# Design review: a minibinder against a DUF86 domain-containing protein

The target was a DUF86 domain-containing protein from Actinomycetota.

Target sequence: MTERRMDAEVVRNKLDAIGRARATLARIDPLDASRLEEDGVIAAAVERLLCRMVDLAVETNTHLSGALLNRAPSDYRNSFELAHEAGALTKELVERIKPSVGLRNTIVHEYIKVDYSIVAAAVPLALETYSEYQRQLARFVLDQAKASAR

Starting binder sequence: SMSPEGFLEHIKKRAKKKIREAREAVKNSSGGDRKKNEKELKKVLLSYRVYAYDFGLDFEEILQ

Predicted structure:
């Protein structure tokens, strides 16, 4: 077996899941540090949605790198670099979206305290960058379908 | 909306503020309260060292 093609259905399913997580996060409005500090249920939801978007994007990037580059990412940040190398993401988006990996890492560290001022500040940036991620990946899937039809 | 650079700057400012507050709490306390505040300072320092690592920031710069 030689090179594998990207599985468009796998990518679309993951993009749909990212879209649902993003839509749910967007409904939590207005959102600031005080609300997160005062409402542990909302805080848990925001944390989970931010981490879920990152994890799903890394899974998508990992699929692309395996299928198109025959490579596995060395870490979460590298997964976005490989998606860029595969042609799916602009370098500009990769640099803008990488801080979300840092945020995900801080949230999952059970031995440190989450700073909700930082989480609240991250939400608008995450909503913007993951919307652009979806847009670029959707375009890439279409471009790959055209290339395969030849 | 906030740029990635602005977000990183927010993290730096937040870390400096929280560390400064924890240091002042130690400085302004005595007895059992001081021991409690020293323990809290250690937790704050650990947390923002991890933040700095995870976001690619220079923790020594933050400590100034």
């Amino acid at each position: 077996m030689t090179e594998r093609r990207m599985d468009a259905e796998v990518v679309r399913n993951k993009l749909d899941a990212i879209g649902r997580a993003r839509a749910t996060l967007a409904r939590i409005d207005p959102l600031d540090a005080s609300r997160l500090e005062e409402d542990g249920v909302i805080a848990a939801a925001v944390e989970r949605l931010l981490c879920r978007m990152v994890d799903l994007a890394v899974e998508t990037n990992t699929h692309l790198s395996g299928a198109l580059l025959n490579r596995a990412p060395s870490d979460y940040r590298n997964s976005f670099e490989l998606a860029h190398e595969a042609g799916a993401l602009t370098k500009e988006l990769v640099e803008r979206i990488k801080p979300s990996v840092g945020l995900r890492n801080t949230i999952v560290h059970e031995y440190i305290k989450v700073d909700y001022s930082i989480v609240a500040a991250a939400v608008p940036l995450a909503l913007e960058t993951y919307s652009e991620y979806q847009r670029q990946l959707a375009r890439f899937v279409l471009d790959q379908a055209k290339a395969s039809a030849r | 909306s906030m740029s990635p650079e602005g977000f990183l700057e927010h993290i730096k400012k937040r870390a400096k503020k929280k560390i400064r507050e924890a240091r002042e709490a130690v400085k302004n306390s005595s007895g059992g309260d001081r021991k409690k505040n020293e323990k809290e300072l250690k937790k704050v320092l650990l947390s923002y060292r991890v933040y700095a690592y995870d976001f690619g920031l220079d923790f020594e710069e933050i400590l100034q």

All structures and effects on binding described here were computed, and none has been tested experimentally.

## Met2→Ile

Met2→Ile was expected to leave the complex about as strong as that of the starting binder, which remained the reference. In the binder's N-terminal loop, methionine had rested against target Ala121, whereas isoleucine lay against Leu125 on the same target helix. One hydrophobic contact apparently stood in for the other.

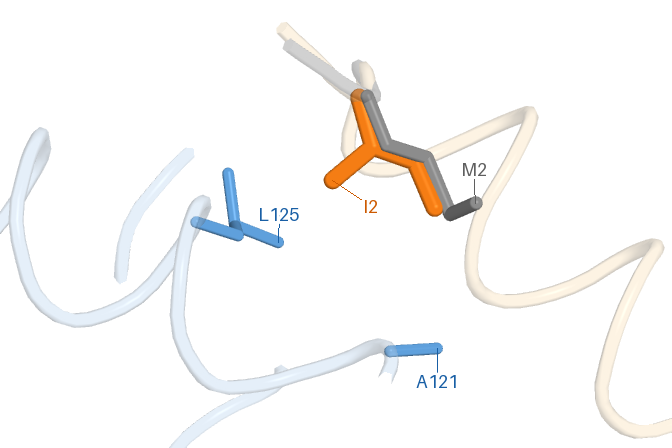
Met2→Ile beside target Ala121 and Leu125, with the old side chain in gray, the new one in orange and target residues in blue. Throughout, dashed lines are the polar contacts of just the one model drawn; the discussion ignores those that don't recur across predictions.

## Phe55→Leu

For the binder carrying Phe55→Leu, predicted association was strongly disfavored relative to the reference. Phe55, in the binder's second helix, had covered target Pro99, Gly102, Leu103 and Thr106. Glycine leaves a shallow patch on a helix that can suit a flat aromatic ring. The leucine design could not be placed reliably on the target, so its contacts remained unknown.

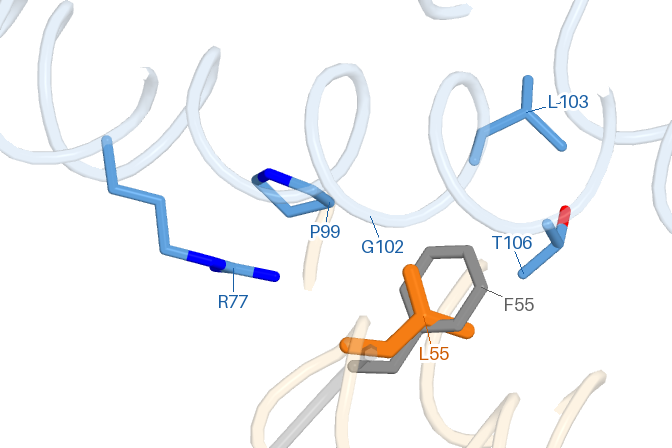
Phe55→Leu with target Arg77, Pro99, Gly102, Leu103 and Thr106.

## Phe55→His

Phe55→His moved predicted binding downward. Histidine stayed against target Gly102 and Leu103 and hydrogen-bonded to the Leu103 backbone, but gave up Pro99 and Thr106. Binder Tyr51 also lost contact with target Ile112. The new bond seemingly did not make up for a smaller, more polar ring.

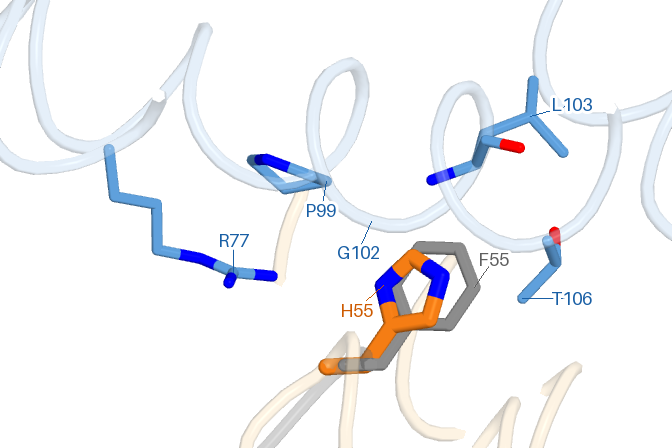
Phe55→His among target Arg77, Pro99, Gly102, Leu103 and Thr106.

## His10→Leu

With His10→Leu, computed binding improved, and this design became the reference. In the binder's first helix, histidine had hydrogen-bonded to the side chain and backbone of target Ser117 and touched Ile118 and Ala121. Leucine kept only the Ile118 contact.

Elsewhere, binder Leu8 reached target Pro99, binder Arg14 exchanged packing against target Ser117 for a hydrogen bond to it, and binder Ser47 bonded to the backbone of target Tyr111. Binder Tyr48 lost its bond to target Asp115, and binder Val50 left target His109. A nonpolar neighbor may have suited target Ile118, but the gain could also have come from these wider adjustments.

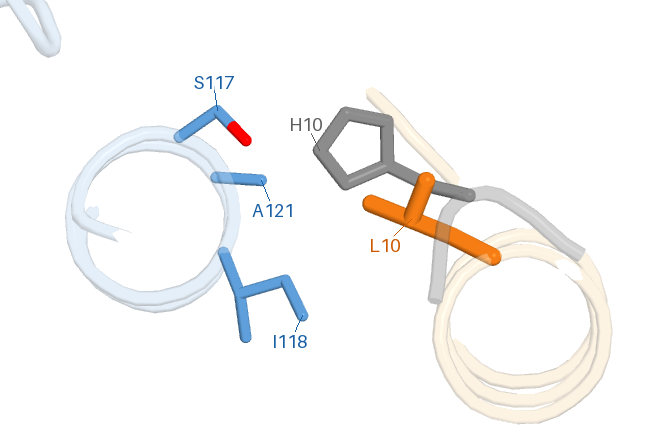
His10→Leu with target Ser117, Ile118 and Ala121.

## Phe7→Met

The modeled verdict on Phe7→Met was strongly detrimental. From the first helix, the phenyl ring had spanned target Pro99, Ile118, Ala121, Ala122 and Leu125, of which methionine reached only Ala122 and Leu125. Both residues are hydrophobic, which suggested that this patch needed the breadth and rigidity of the ring.

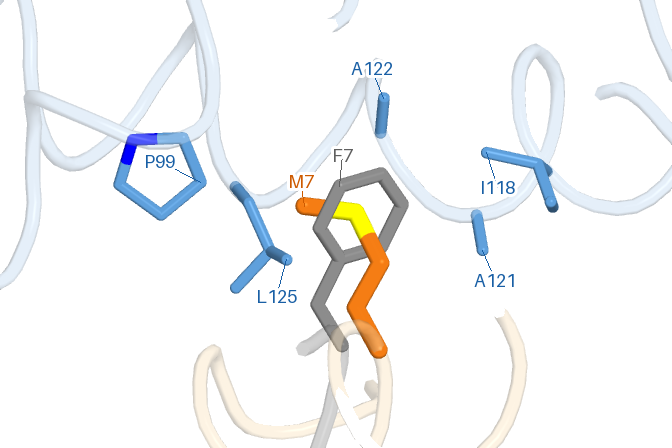
Phe7→Met with target Pro99, Ile118, Ala121, Ala122 and Leu125.

## Ile11→Met

With Ile11→Met, the complex was predicted to form far less readily. Both side chains met target Ile118 from the first helix, so the contacts did not explain the loss. Possibly the branched isoleucine offered a fit that flexible methionine could not hold.

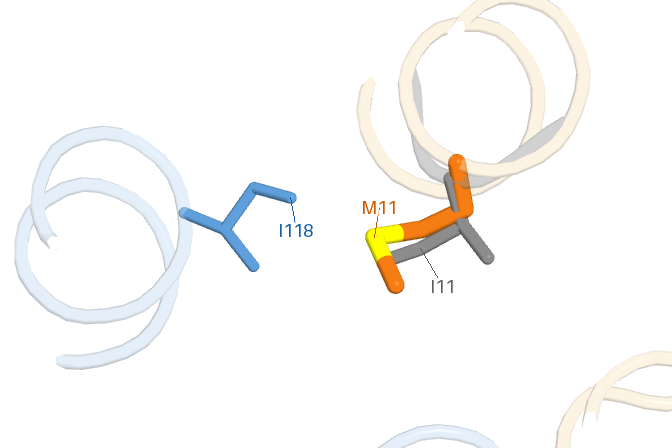
Ile11→Met beside target Ile118.

## Met2→Arg

Met2→Arg was expected to weaken the complex. In the reference, this loop methionine only grazed target Leu125. Arginine brushed target Arg96, Leu125 and Glu128 without forming a salt bridge, and binder Ser1 lost contact with target Pro124. The added charge apparently found no firm partner.

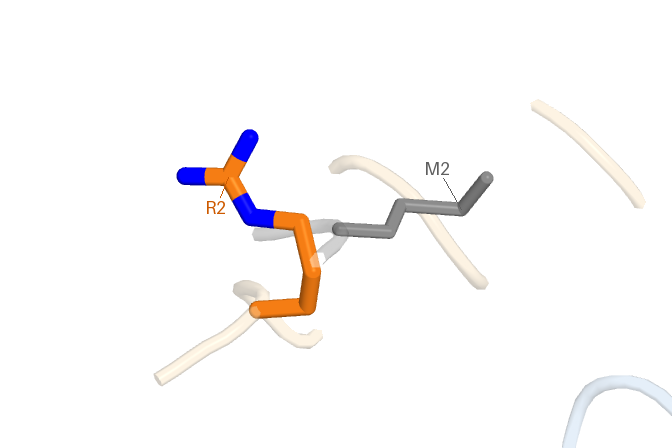
Met2→Arg, with the old binder laid onto the new pose and no target residue close enough to be drawn.

## Ser1→Thr

For the Ser1→Thr design, modeled association was on par with the reference, and serine was retained. Either residue at the binder's N terminus leaned on target Pro124, so the extra methyl group seemed to add little.

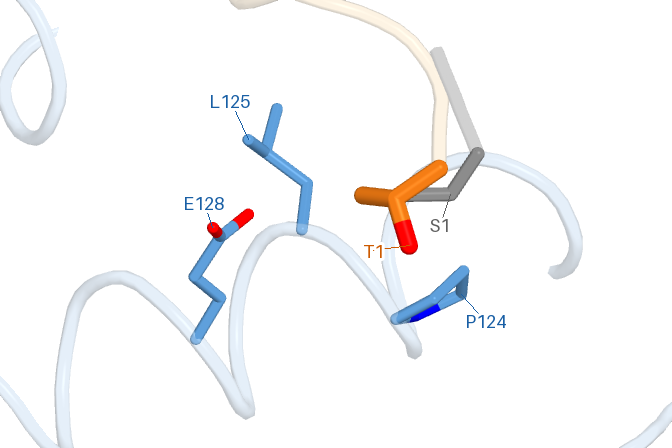
Ser1→Thr near target Pro124, Leu125 and Glu128.

## Leu8→Asp

Leu8→Asp sent predicted binding sharply downward. This first-helix leucine had lain against target Pro99, and the aspartate design yielded no trustworthy bound arrangement. A carboxylate may have been costly beside the nonpolar proline, or it may have disturbed the binder's own helix.

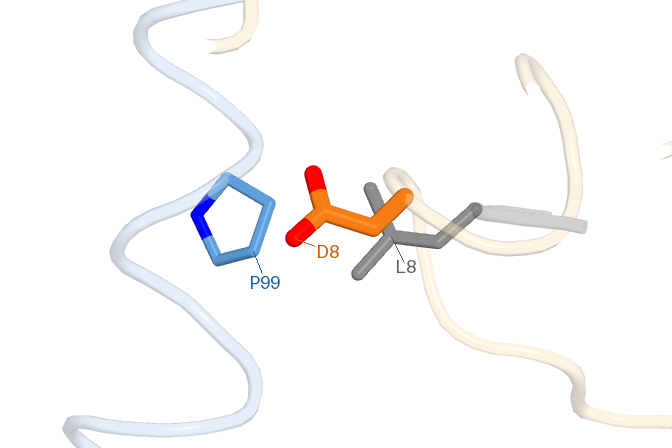
Leu8→Asp beside target Pro99.

## Phe55→Val

With Phe55→Val, computed binding weakened relative to the reference. Phenylalanine had touched target Pro99, Gly102 and Leu103, but valine reached only Gly102, and neighboring binder Asp54 no longer packed against target Asn105. Valine was probably too short to cover the patch.

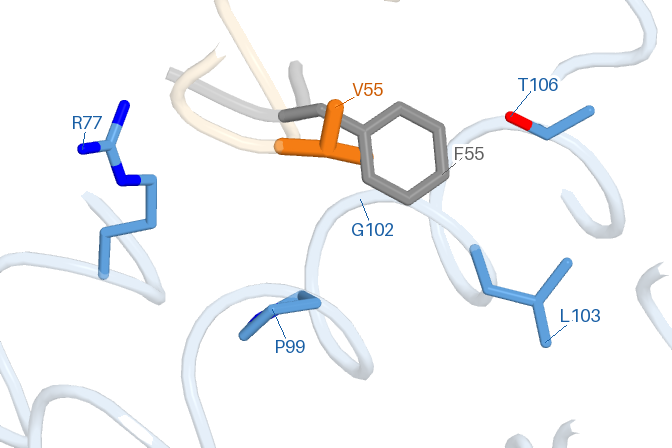
Phe55→Val with target Arg77, Pro99, Gly102, Leu103 and Thr106.

## Asp54→Asn

The predicted verdict on Asp54→Asn was strongly beneficial, and it joined Leu10 in the new reference. In the second helix, aspartate had rested on target Asn105 and hydrogen-bonded to Asn105 and Tyr111. Asparagine instead bonded to target Thr106 and lay against Gly102 and Asn105, while its backbone bonded to target Arg77. A neutral amide can both donate and accept hydrogen bonds and is easier to bury than a carboxylate, which may have suited this polar site.

Binder Arg14 and Ser47 also gained packing against target Ser117 and Ile112, respectively, and binder Tyr48 recovered its bond to target Asp115. Binder Ser1, Leu8 and Leu10 lost their respective contacts with target Pro124, Pro99 and Ile118, so those contacts appeared dispensable in this arrangement.

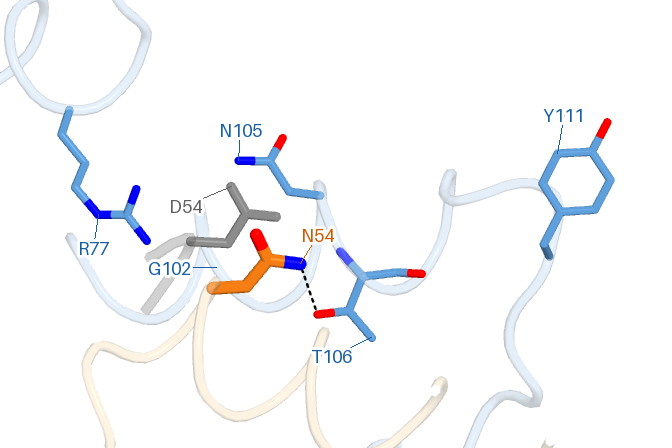
Asp54→Asn with target Arg77, Gly102, Asn105, Thr106 and Tyr111.

## Phe55→His alongside Asn54

When Phe55→His was made in the new reference, the complex was predicted to form less readily. Histidine preserved the contacts with target Pro99, Gly102 and Leu103 and added a bond to the Leu103 backbone, while binder Met2 gained target Ala121. Lost contacts could not account for this result; the cost of burying a polar ring was a plausible cause.

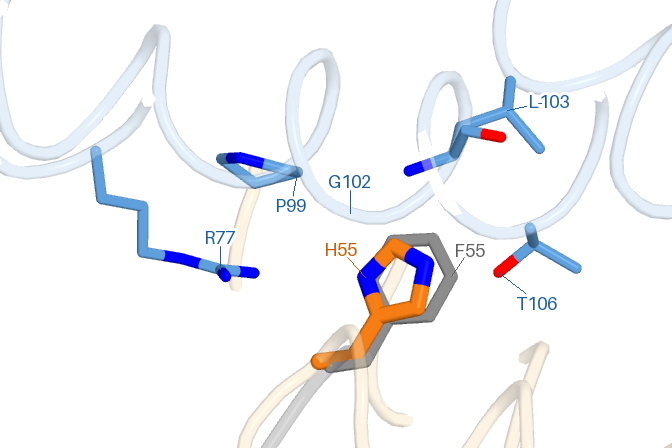
Phe55→His with target Arg77, Pro99, Gly102, Leu103 and Thr106.

## Lys36→Ala

Lys36→Ala was expected to leave binding essentially unchanged and was not carried forward. Neither residue at this second-helix position made lasting contact with the target, consistent with a side chain that contributed little to the interface.

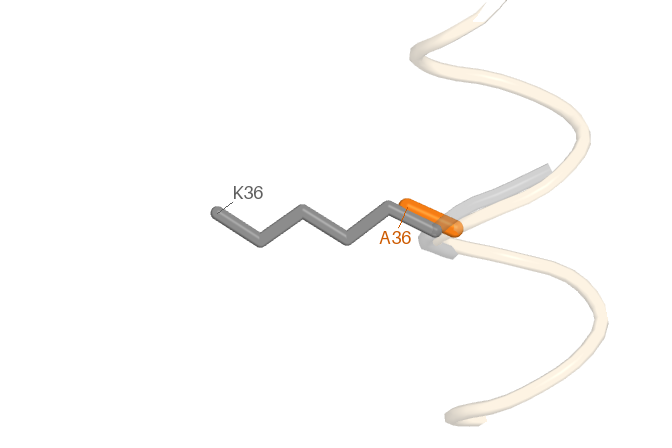
Lys36→Ala, with no target residue close enough to be drawn.

## Ser47→Ala

For the binder carrying Ser47→Ala, predicted association roughly matched the reference, which kept serine. Alanine still met target Ile112 from the second helix but lost serine's hydrogen bond to the backbone of target Lys113. Binder Leu46 gained contact with target Ile112. Either the bond was worth little or the added packing offset its loss.

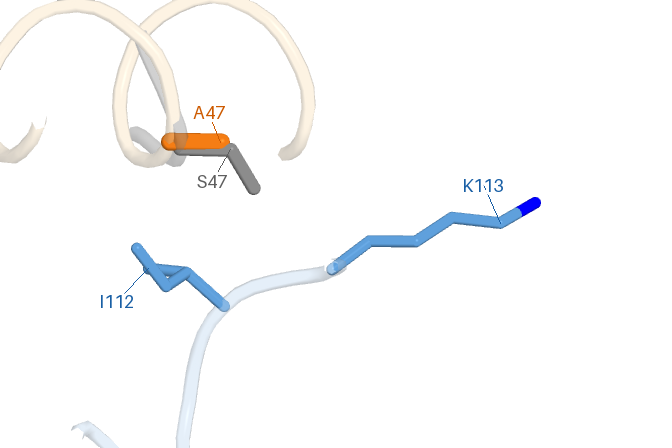
Ser47→Ala beside target Ile112 and Lys113.

## Glu40→Asp

Glu40→Asp moved computed binding in neither direction, and the reference stood. The substitution shortened a second-helix side chain while preserving its charge, and neither version engaged the target consistently.

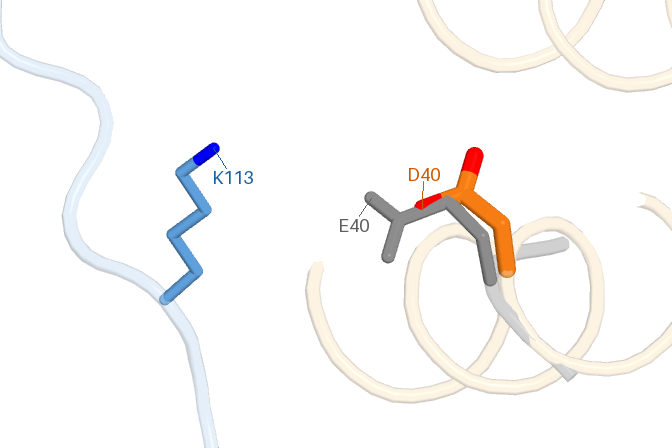
Glu40→Asp with target Lys113.

## Lys43→Gln

With Lys43→Gln, modeled binding was about unchanged, and lysine stayed. Lysine had made no persistent target contact from the second helix, whereas glutamine bonded to the backbone of target Tyr111 and touched target Lys113. These additions may have done little more than replace interactions with water.

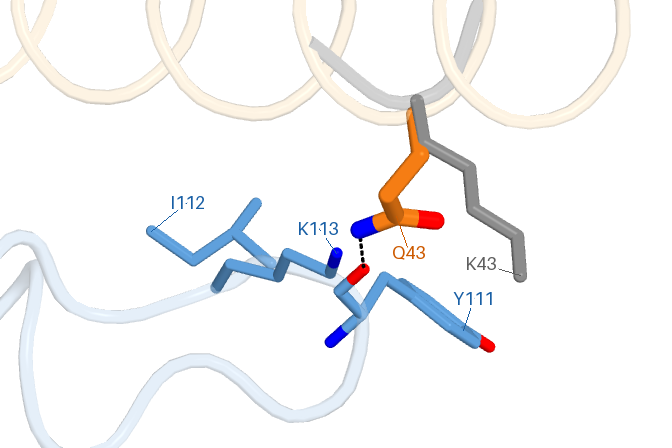
Lys43→Gln near target Tyr111, Ile112 and Lys113.

## Phe55→Asn

The computed verdict on Phe55→Asn was detrimental. Asparagine retained target Gly102 but lost Pro99 and Leu103, and binder Tyr51 separated from target Ile112. New contacts from binder Met2 to target Ala121, and from binder Lys43 and Ser47 to target Lys113, did not compensate. Together, the substitutions at position 55 suggested a preference for a nonpolar aromatic ring, though they did not explain why leucine suffered especially badly.

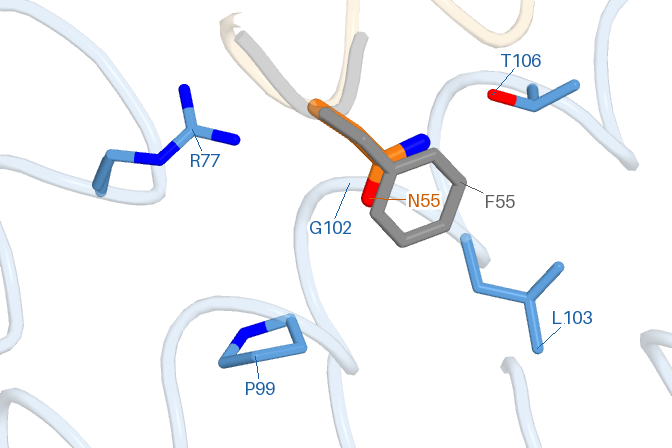
Phe55→Asn with target Arg77, Pro99, Gly102, Leu103 and Thr106.

## Arg14→Lys

With Arg14→Lys, the complex was expected to form less readily. From the first helix, arginine had formed a salt bridge with target Asp115 and lain along Ser117 and Ile118. Lysine made only a hydrogen bond to target Ser117. Binder Ser1 also lost its bond to target Glu128, while binder Leu8 regained target Pro99. Positive charge alone seemed insufficient without arginine's reach and broad guanidinium group.

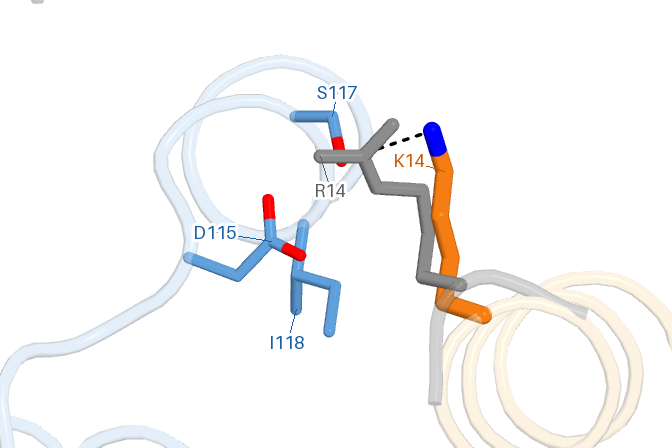
Arg14→Lys with target Asp115, Ser117 and Ile118.

## Asn54→Arg

Asn54→Arg was predicted to weaken the complex greatly. Arginine preserved the backbone bond to target Arg77 and the packing against Gly102 and Asn105, but lost the bond to Thr106. Binder Val50 also lost target His109. The missing bond, added bulk and positive charge near target Arg77 could each have contributed. Aspartate had likewise lacked the Thr106 bond, supporting a preference for the compact neutral amide.

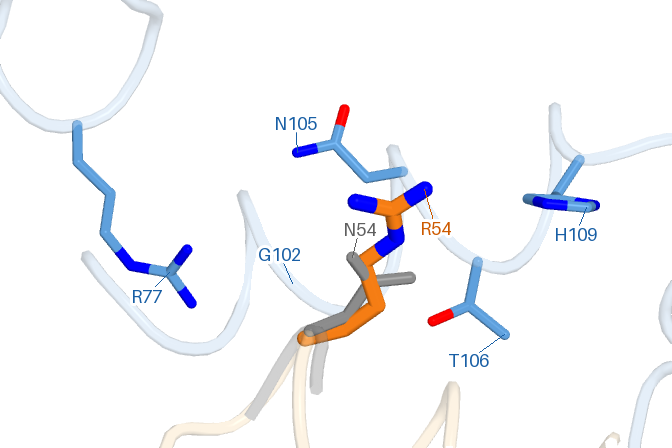
Asn54→Arg with target Arg77, Gly102, Asn105, Thr106 and His109.

## The final design: His10→Leu/Asp54→Asn

The best design carried His10→Leu/Asp54→Asn. It was predicted to bind far better than the starting binder, and its interface was modeled with confidence.

Final binder sequence: SMSPEGFLELIKKRAKKKIREAREAVKNSSGGDRKKNEKELKKVLLSYRVYAYNFGLDFEEILQ

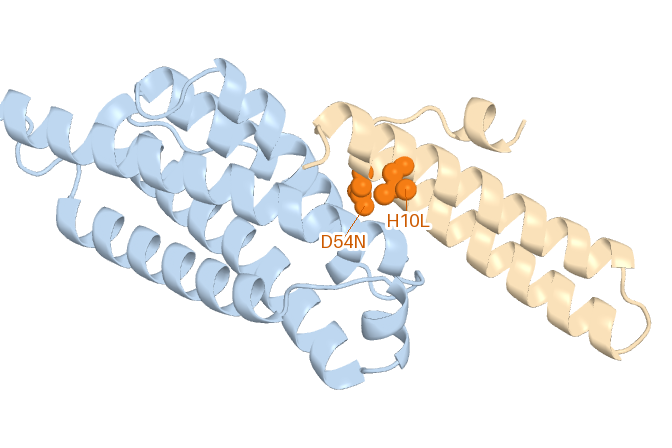
The final complex, with the target in pale blue, the binder in pale orange and the His10→Leu/Asp54→Asn side chains as orange spheres.

## What the predictions favored

On the binder's first helix, the predictions favored aromatic Phe7 over target Ile118, Ala121, Ala122 and Leu125, branched Ile11 against target Ile118, and Arg14 paired with target Asp115. Leucine was preferred to aspartate at position 8 and to histidine at position 10, although neither leucine retained its target contact in the final model.

On the second helix, they favored neutral Asn54 bonded to target Thr106, beside Phe55 covering target Pro99, Gly102 and Leu103. Binder Tyr48 and Tyr51 bonded to target Asp115, and binder Val50 met target His109 and Ile112, but these positions were never varied. Binder positions 1, 36, 40, 43 and 47 tolerated the substitutions tried without benefit, as did position 2 with isoleucine.

The predictions argued against methionine at binder position 7 or 11, lysine at 14, arginine at 2, aspartate or arginine at 54, and smaller or more polar residues at 55. Overall, they favored preserving the shape of the hydrophobic side chains and matching polar groups to specific partners, since an added hydrogen bond alone did not reliably improve a design.